Interviewer: The target is a Myb-like domain-containing protein, with this sequence: MSDEKRRNYSEEEDVMLLRQVLGDRPFQAQRGKITGAWDALAAKLVADDSFPRLKLSGKNAQSRFDKLVKTRRQENEESMAASGVSEEESEKALLLDELIELVDDHTESVCAAKAADTLKRQREEEASATARRLTMETL

The starting minibinder is: SLEEILIIVDDIIDELQRILQYLWQQEDDDEDNEDLDKIIDFFYNMYVSMEKIAYKLKKEIEKQQ

Structure prediction before any mutation:
Amino acid sequence: MSDEKRRNYSEEEDVMLLRQVLGDRPFQAQRGKITGAWDALAAKLVADDSFPRLKLSGKNAQSRFDKLVKTRRQENEESMAASGVSEEESEKALLLDELIELVDDHTESVCAAKAADTLKRQREEEASATARRLTMETL
Amino acid sequence: SLEEILIIVDDIIDELQRILQYLWQQEDDDEDNEDLDKIIDFFYNMYVSMEKIAYKLKKEIEKQQ
Repeated sequence: MSDEKRRNYSEEEDVMLLRQVLGDRPFQAQRGKITGAWDALAAKLVADDSFPRLKLSGKNAQSRFDKLVKTRRQENEESMAASGVSEEESEKALLLDELIELVDDHTESVCAAKAADTLKRQREEEASATARRLTMETL
Repeated sequence: SLEEILIIVDDIIDELQRILQYLWQQEDDDEDNEDLDKIIDFFYNMYVSMEKIAYKLKKEIEKQQ
């Protein structure tokens, strides 16, 4: 049975994964380097004698992180809707909340940069169109 | 221009990531689904290939500047 395809992760495996994601932050890697960063992260986990799995791909590490984040976002949304809720704060939950903040900060930064580039291109296109129009009017 | 192509490639990578996130959420933690696994592998390989293309485009743009 291959450890690589097993998707039922233990709490220990999840915590080790999340600790490594916090340290390596593969989601913050330069575009074109993200999948390589996940591959390197997975290799570090497998090389650690404490990690139970003998094999882990970057694809599977990324997939598990995505699932953990999705689940935690849903838990947080439900907790915010419930009044006066007292919650146990596990290491896994604390790591996920910190990582979600970092993921969201990075996403916002990328979106802002794309919006600025789009606006710059639109202004350049408008200036070029205006110049062409003025050239035609003087002929 | 190569810069315009890179913008399009970046958008494609974003969409592939969204597709993968949706597909990963469809996986059952306890049971394998060979058809779903093949679809995920197909899109993941596309995602990896497009990332490589984006990096090569970025390096080529830097050479022209």

Designer: All the structures and outcomes we discuss are a model's predictions, plausible but unverified by measurement.

Interviewer: The first mutant is E51D, in the binder's second helix. E51 rests against target G32 and I34, and hydrogen-bonds to the backbone of I34 and T35 and to the T35 side chain. Is E51D predicted to bind worse than the starting design?

Designer: Yes, worse. D51 bonds to the backbone of target G32 and I34 but lets go of T35. Elsewhere, binder Y47 gains a hydrogen bond to target Q62, and binder D37 loses its salt bridge to target R7. In this setting, the shorter side chain probably struggles to reach T35.

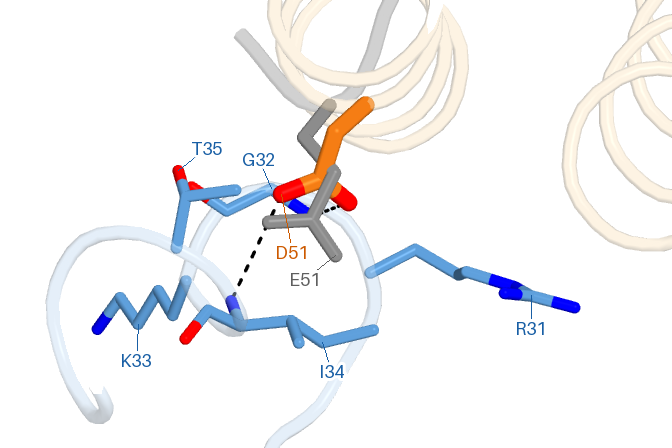
E51D beside target G32, I34 and T35, with the old side chain gray, the new one orange and target residues blue. Here and below, any dashes link polar atoms that lie close in one sampled model; the text goes by what most predictions agree on, which may be fewer bonds.

Interviewer: D32, in the binder's loop, forms a salt bridge with target R7. Is D32E expected to enhance or reduce affinity?

Designer: Neither, by the prediction. E32 gives up the bridge and only grazes target D3, while binder Q21 stops packing against target D66. That bridge seems dispensable, but the starting design remains the running best.

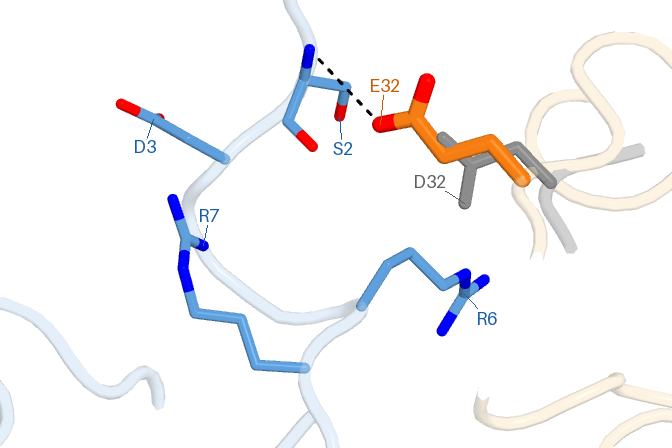
D32E with target D3, R6 and R7.

Interviewer: Y44, in the binder's second helix, lies against target K59. Is predicted binding weaker or stronger with Y44D?

Designer: Much weaker. The model cannot place this mutant reliably, so there are no new contacts to read. An acid near a lysine might look attractive, but the tyrosine ring probably gives the lysine's hydrocarbon stem a surface that aspartate cannot supply.

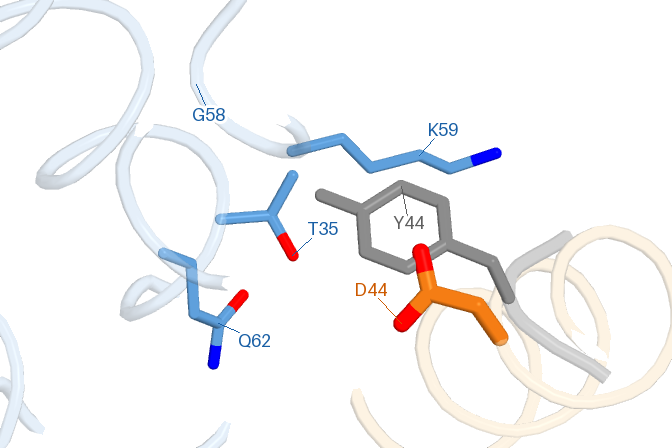
Y44D with target T35, G58, K59 and Q62.

Interviewer: Farther along that helix, K58 just brushes target Q30. Would K58R hurt how the binder sticks?

Designer: Yes, it's predicted to hurt. R58 leans on target R31 and bonds to its backbone, and binder D10 adds a backbone hydrogen bond with R31. However, binder D32 and D37 lose their bridges to target R7, and binder Q21 its packing on target D66. The local gains may come at the expense of the fit elsewhere.

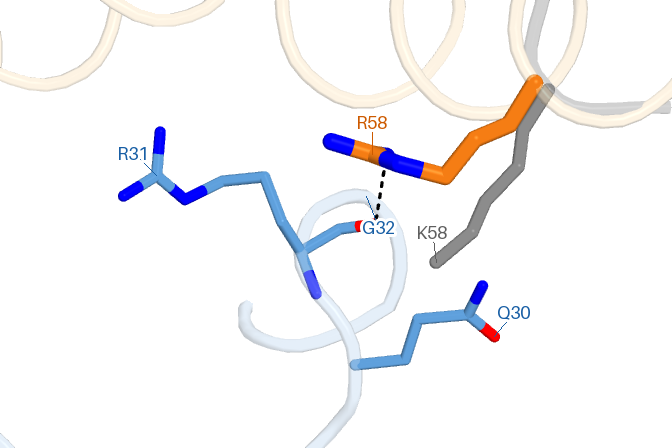
K58R with target Q30, R31 and G32.

Interviewer: Q17, in the binder's first helix, makes only glancing contact with target Q62. How does Q17R change binding?

Designer: It erodes predicted binding severely, and no dependable arrangement of the complex emerges. Arginine may be too long for this spot, or its charge may be unwelcome near target R31.

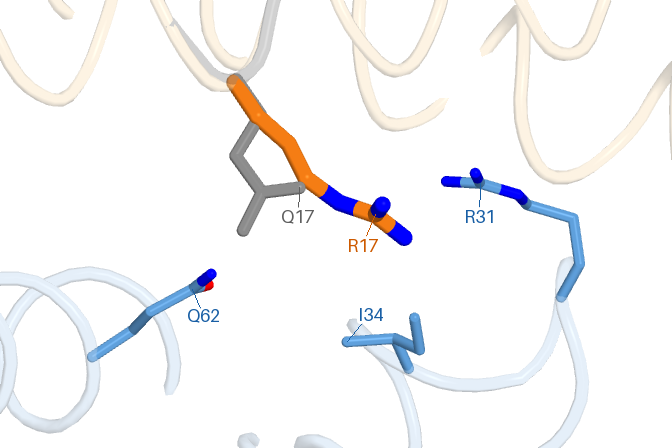
Q17R laid onto the earlier design's pose, with target R31, I34 and Q62.

Interviewer: Q17H replaces that same glutamine at the edge of target Q62. Is this mutant worse at binding than the running best?

Designer: No, it's predicted to be better. H17 hydrogen-bonds to both target Q62 and D66. Target K67 gains packing from binder W24 and a salt bridge from binder D28, and binder Y47 bonds to target Q62, though binder E27 leaves target R7. Histidine's compact ring, with its two nitrogens, seems well shaped to link two polar partners. Q17H is carried forward as the running best.

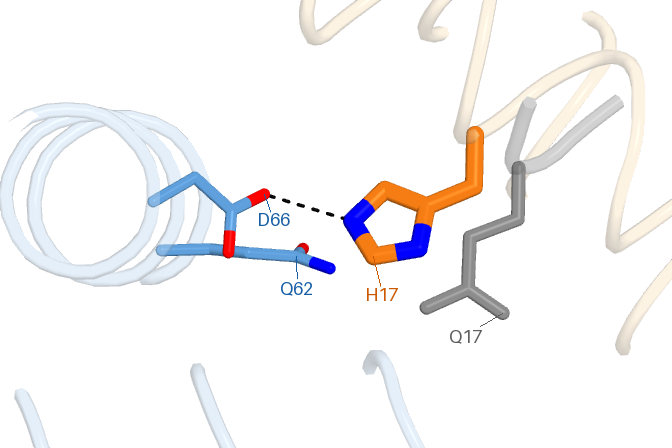
Q17H with target Q62 and D66.

Interviewer: Binder E51 now nestles against target G32, I34 and T35, keeping its hydrogen bonds to the latter two. Is E51Y expected to be affinity-enhancing or affinity-reducing?

Designer: Expected to be strongly reducing, with no trustworthy placement of the binder. A carboxylate can accept several hydrogen bonds from backbone amides and a threonine hydroxyl. A bulky, neutral tyrosine probably cannot reproduce that network.

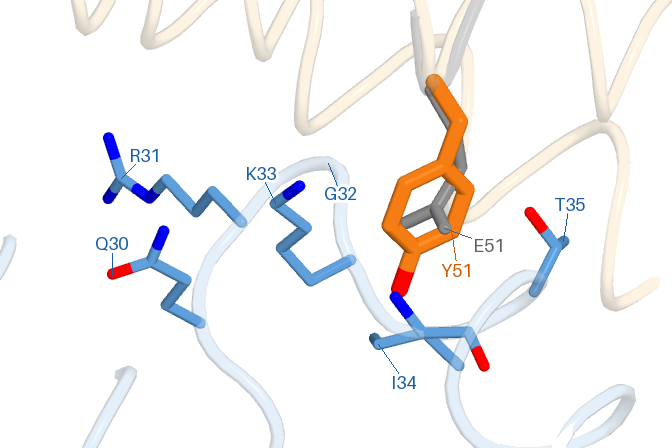
E51Y laid onto the earlier design's pose, with target Q30 through T35.

Interviewer: Next, E51D replaces that glutamate against target G32, I34 and T35, this time with binder H17 present. Weaker or stronger?

Designer: Neither, as modelled. D51 touches all three, bonds to their backbones and keeps the bond to the T35 side chain. Binder Y47 also packs against target Q62, while binder A54 and K58 pick up contacts with target R31. Holding on to T35 may be why aspartate is tolerated now, which suggests that a substitution's effect depends on the surrounding design. The running best keeps E51.

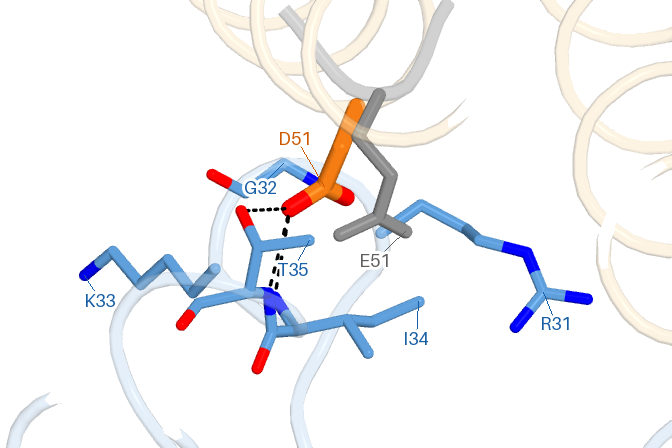
E51D with target R31 through T35.

Interviewer: Q21, in the binder's first helix, sits against target D66 and hydrogen-bonds to it. Would Q21E hurt binding?

Designer: Yes, the model expects it to. E21 puts a negative charge close to that aspartate. Glutamine's amide can donate a hydrogen bond and a charged glutamate cannot, so an attraction likely turns into repulsion despite the similar shape.

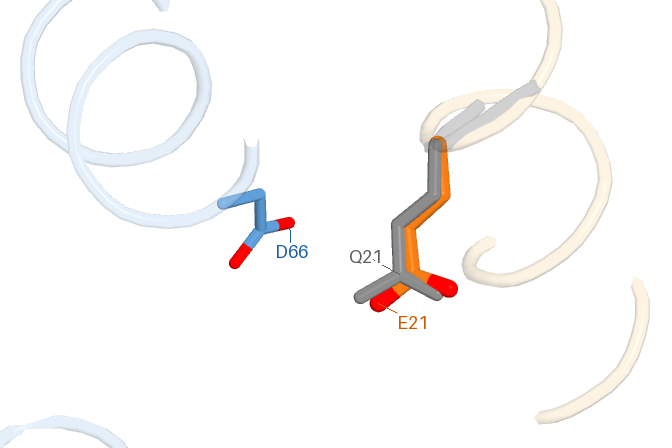
Q21E with target D66.

Interviewer: Y55, in the binder's second helix, covers target G32 and K33. Briefly, what does Y55F do to binding?

Designer: It leaves predicted binding about as it is. F55 covers the same two residues, suggesting that the ring does the work and the hydroxyl adds little. The substitution isn't carried forward.

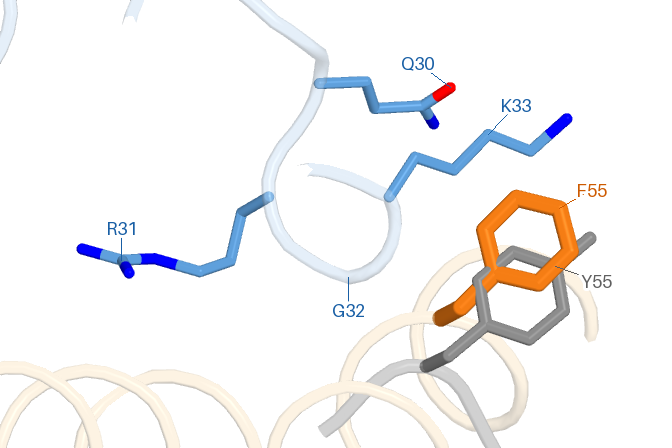
Y55F with target Q30 through K33.

Interviewer: In the binder's loop, E27 makes a salt bridge to target K67. Is the E27N mutant worse at binding than the running best?

Designer: No, they're predicted to be comparable. N27 makes a backbone hydrogen bond with K67, and binder D29 replaces D28 as a salt-bridge partner for that lysine. Neighbouring acids in this loop seem able to stand in for one another. E27 stays.

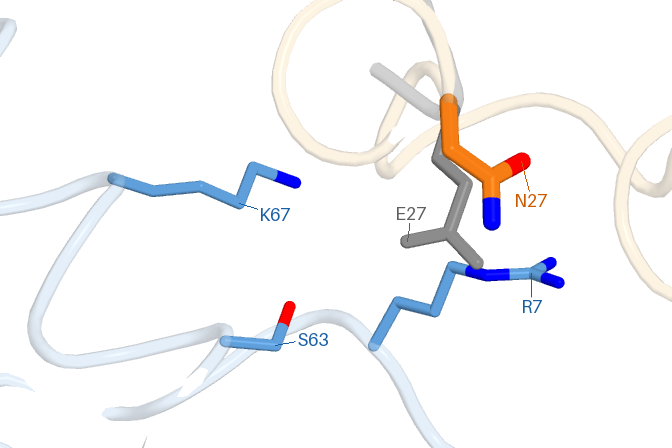
E27N with target R7, S63 and K67.

Interviewer: Binder H17 hydrogen-bonds to target Q62 and D66. Should we expect H17T to raise or lower affinity?

Designer: It's expected to lower it sharply. The model settles on no convincing complex. Threonine is polar, but it is short and branches close to the backbone, so it probably cannot span those two partners.

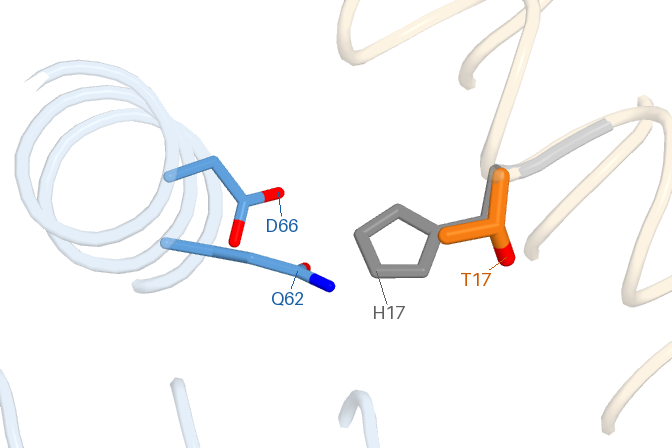
H17T laid onto the earlier design's pose, with target Q62 and D66.

Interviewer: A54, in the binder's second helix, has no consistent contact with the target. Weaker or stronger: the binder with A54S?

Designer: Neither, in the prediction. S54 only skims target R31, and binder D14 loses its salt bridge to target K114 without evident cost. Serine is probably small enough to fit, while offering little. A54 is retained.

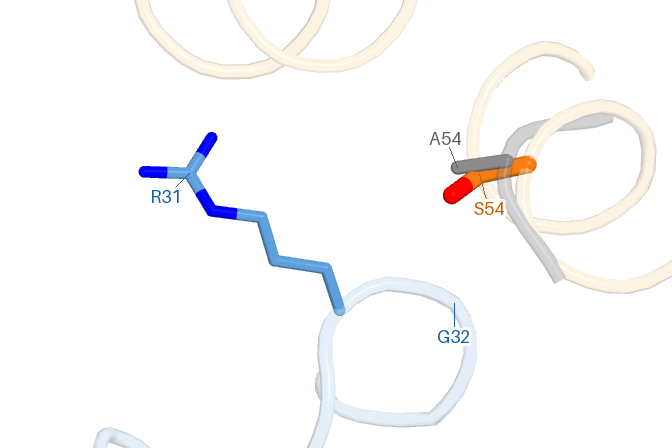
A54S with target R31 and G32.

Interviewer: Would A54R, replacing that same alanine with no regular partner, hurt how the binder sticks?

Designer: Yes, it's predicted to hurt badly, leaving the binder's position uncertain. A long, positive side chain could crowd the target's loop and repel its R31. A position without contacts may still have little room to spare.

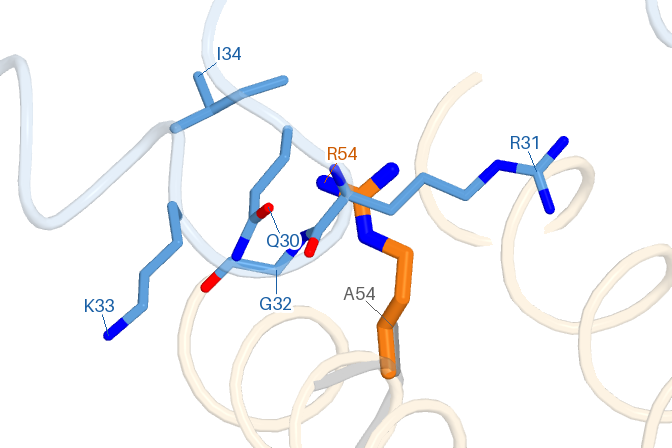
A54R laid onto the earlier design's pose, with target Q30 through I34.

Interviewer: In the running best, which carries Q17H, binder D32 still bridges to target R7. How does D32E change binding here?

Designer: It boosts predicted binding, and this mutant becomes the running best. E32 trades the bridge for packing against target M1, and binder D28 loses its bridge to target K67. Those contacts don't really explain the gain. Since the same substitution was neutral in the starting design, its benefit appears to depend on H17.

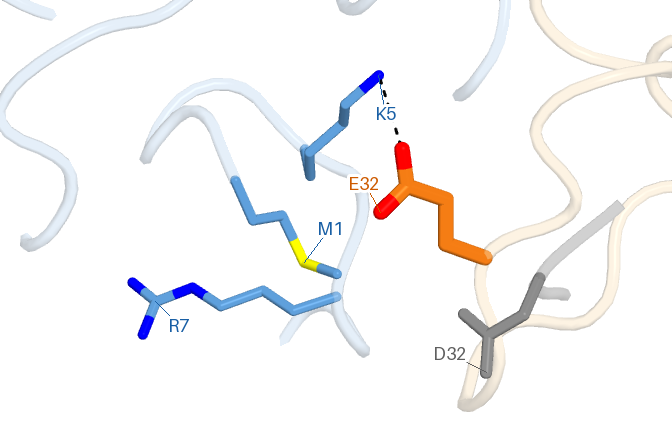
D32E with target M1, K5 and R7.

Interviewer: H17W replaces the binder histidine linking target Q62 and D66. Does this mutant bind worse than the running best?

Designer: Yes, it's predicted to be far worse, and no reliable bound structure is found. Tryptophan is much larger and has only one ring nitrogen, so it probably can neither fit nor make both bonds. Taken with arginine and threonine, it points to a position that is particular about size and hydrogen-bond geometry.

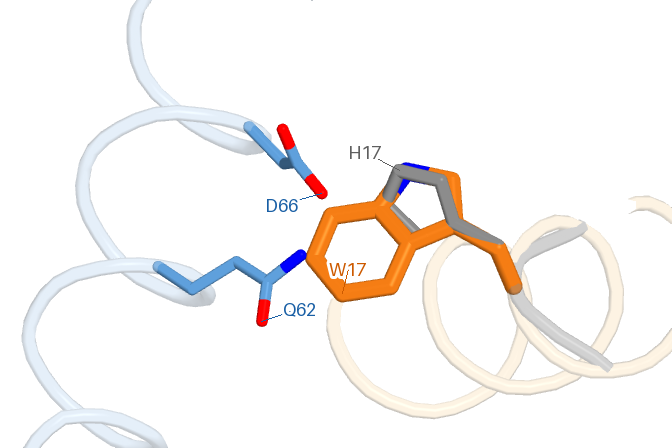
H17W laid onto the earlier design's pose, with target Q62 and D66.

Interviewer: Which design comes out best overall?

Designer: Q17H+D32E, which is predicted to bind better than the start and has a confidently modelled interface. Its sequence is: SLEEILIIVDDIIDELHRILQYLWQQEDDDEENEDLDKIIDFFYNMYVSMEKIAYKLKKEIEKQQ

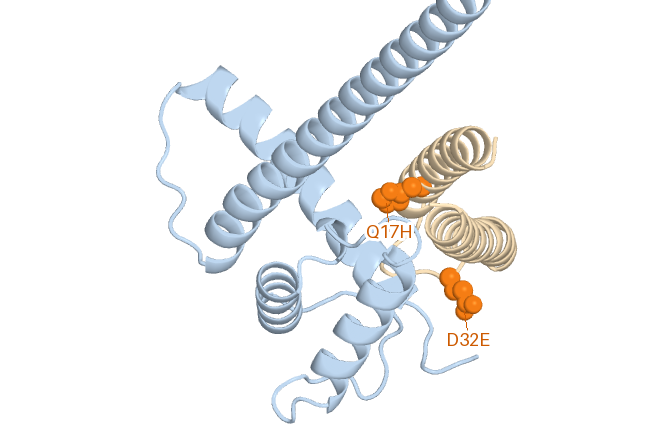
The whole final complex, with the target pale blue, the binder pale orange and the Q17H+D32E side chains as orange spheres.

Interviewer: What does this target want from a binder?

Designer: The predictions favor an acidic binder facing the target's many basic residues. In the final model, binder D10, D11 and D14 pair with the target's R31 and K114 patch, binder E27 with target R6 and K67, and binder D41 with target K59. The binder's loop is fairly forgiving: asparagine is tolerated at 27, and glutamate is preferred at 32 once H17 is present.

Around target Q62 and D66, they favor well-placed hydrogen bonds, from histidine at binder position 17 and glutamine at 21, with W24 packed alongside. At binder position 51, they favor a carboxylate that holds the backbone of target I34 and T35. Glutamate is the safer choice, since aspartate matches it only with H17. Aromatic rings supply packing: tyrosine at binder 44 against target K59, and tyrosine or phenylalanine at binder 55 over target G32 and K33.

As for what to avoid in the binder, the predictions disfavor arginine at 17, 54 and 58, threonine or tryptophan at 17, glutamate at 21, aspartate at 44 and tyrosine at 51. Position 54 appears best kept small.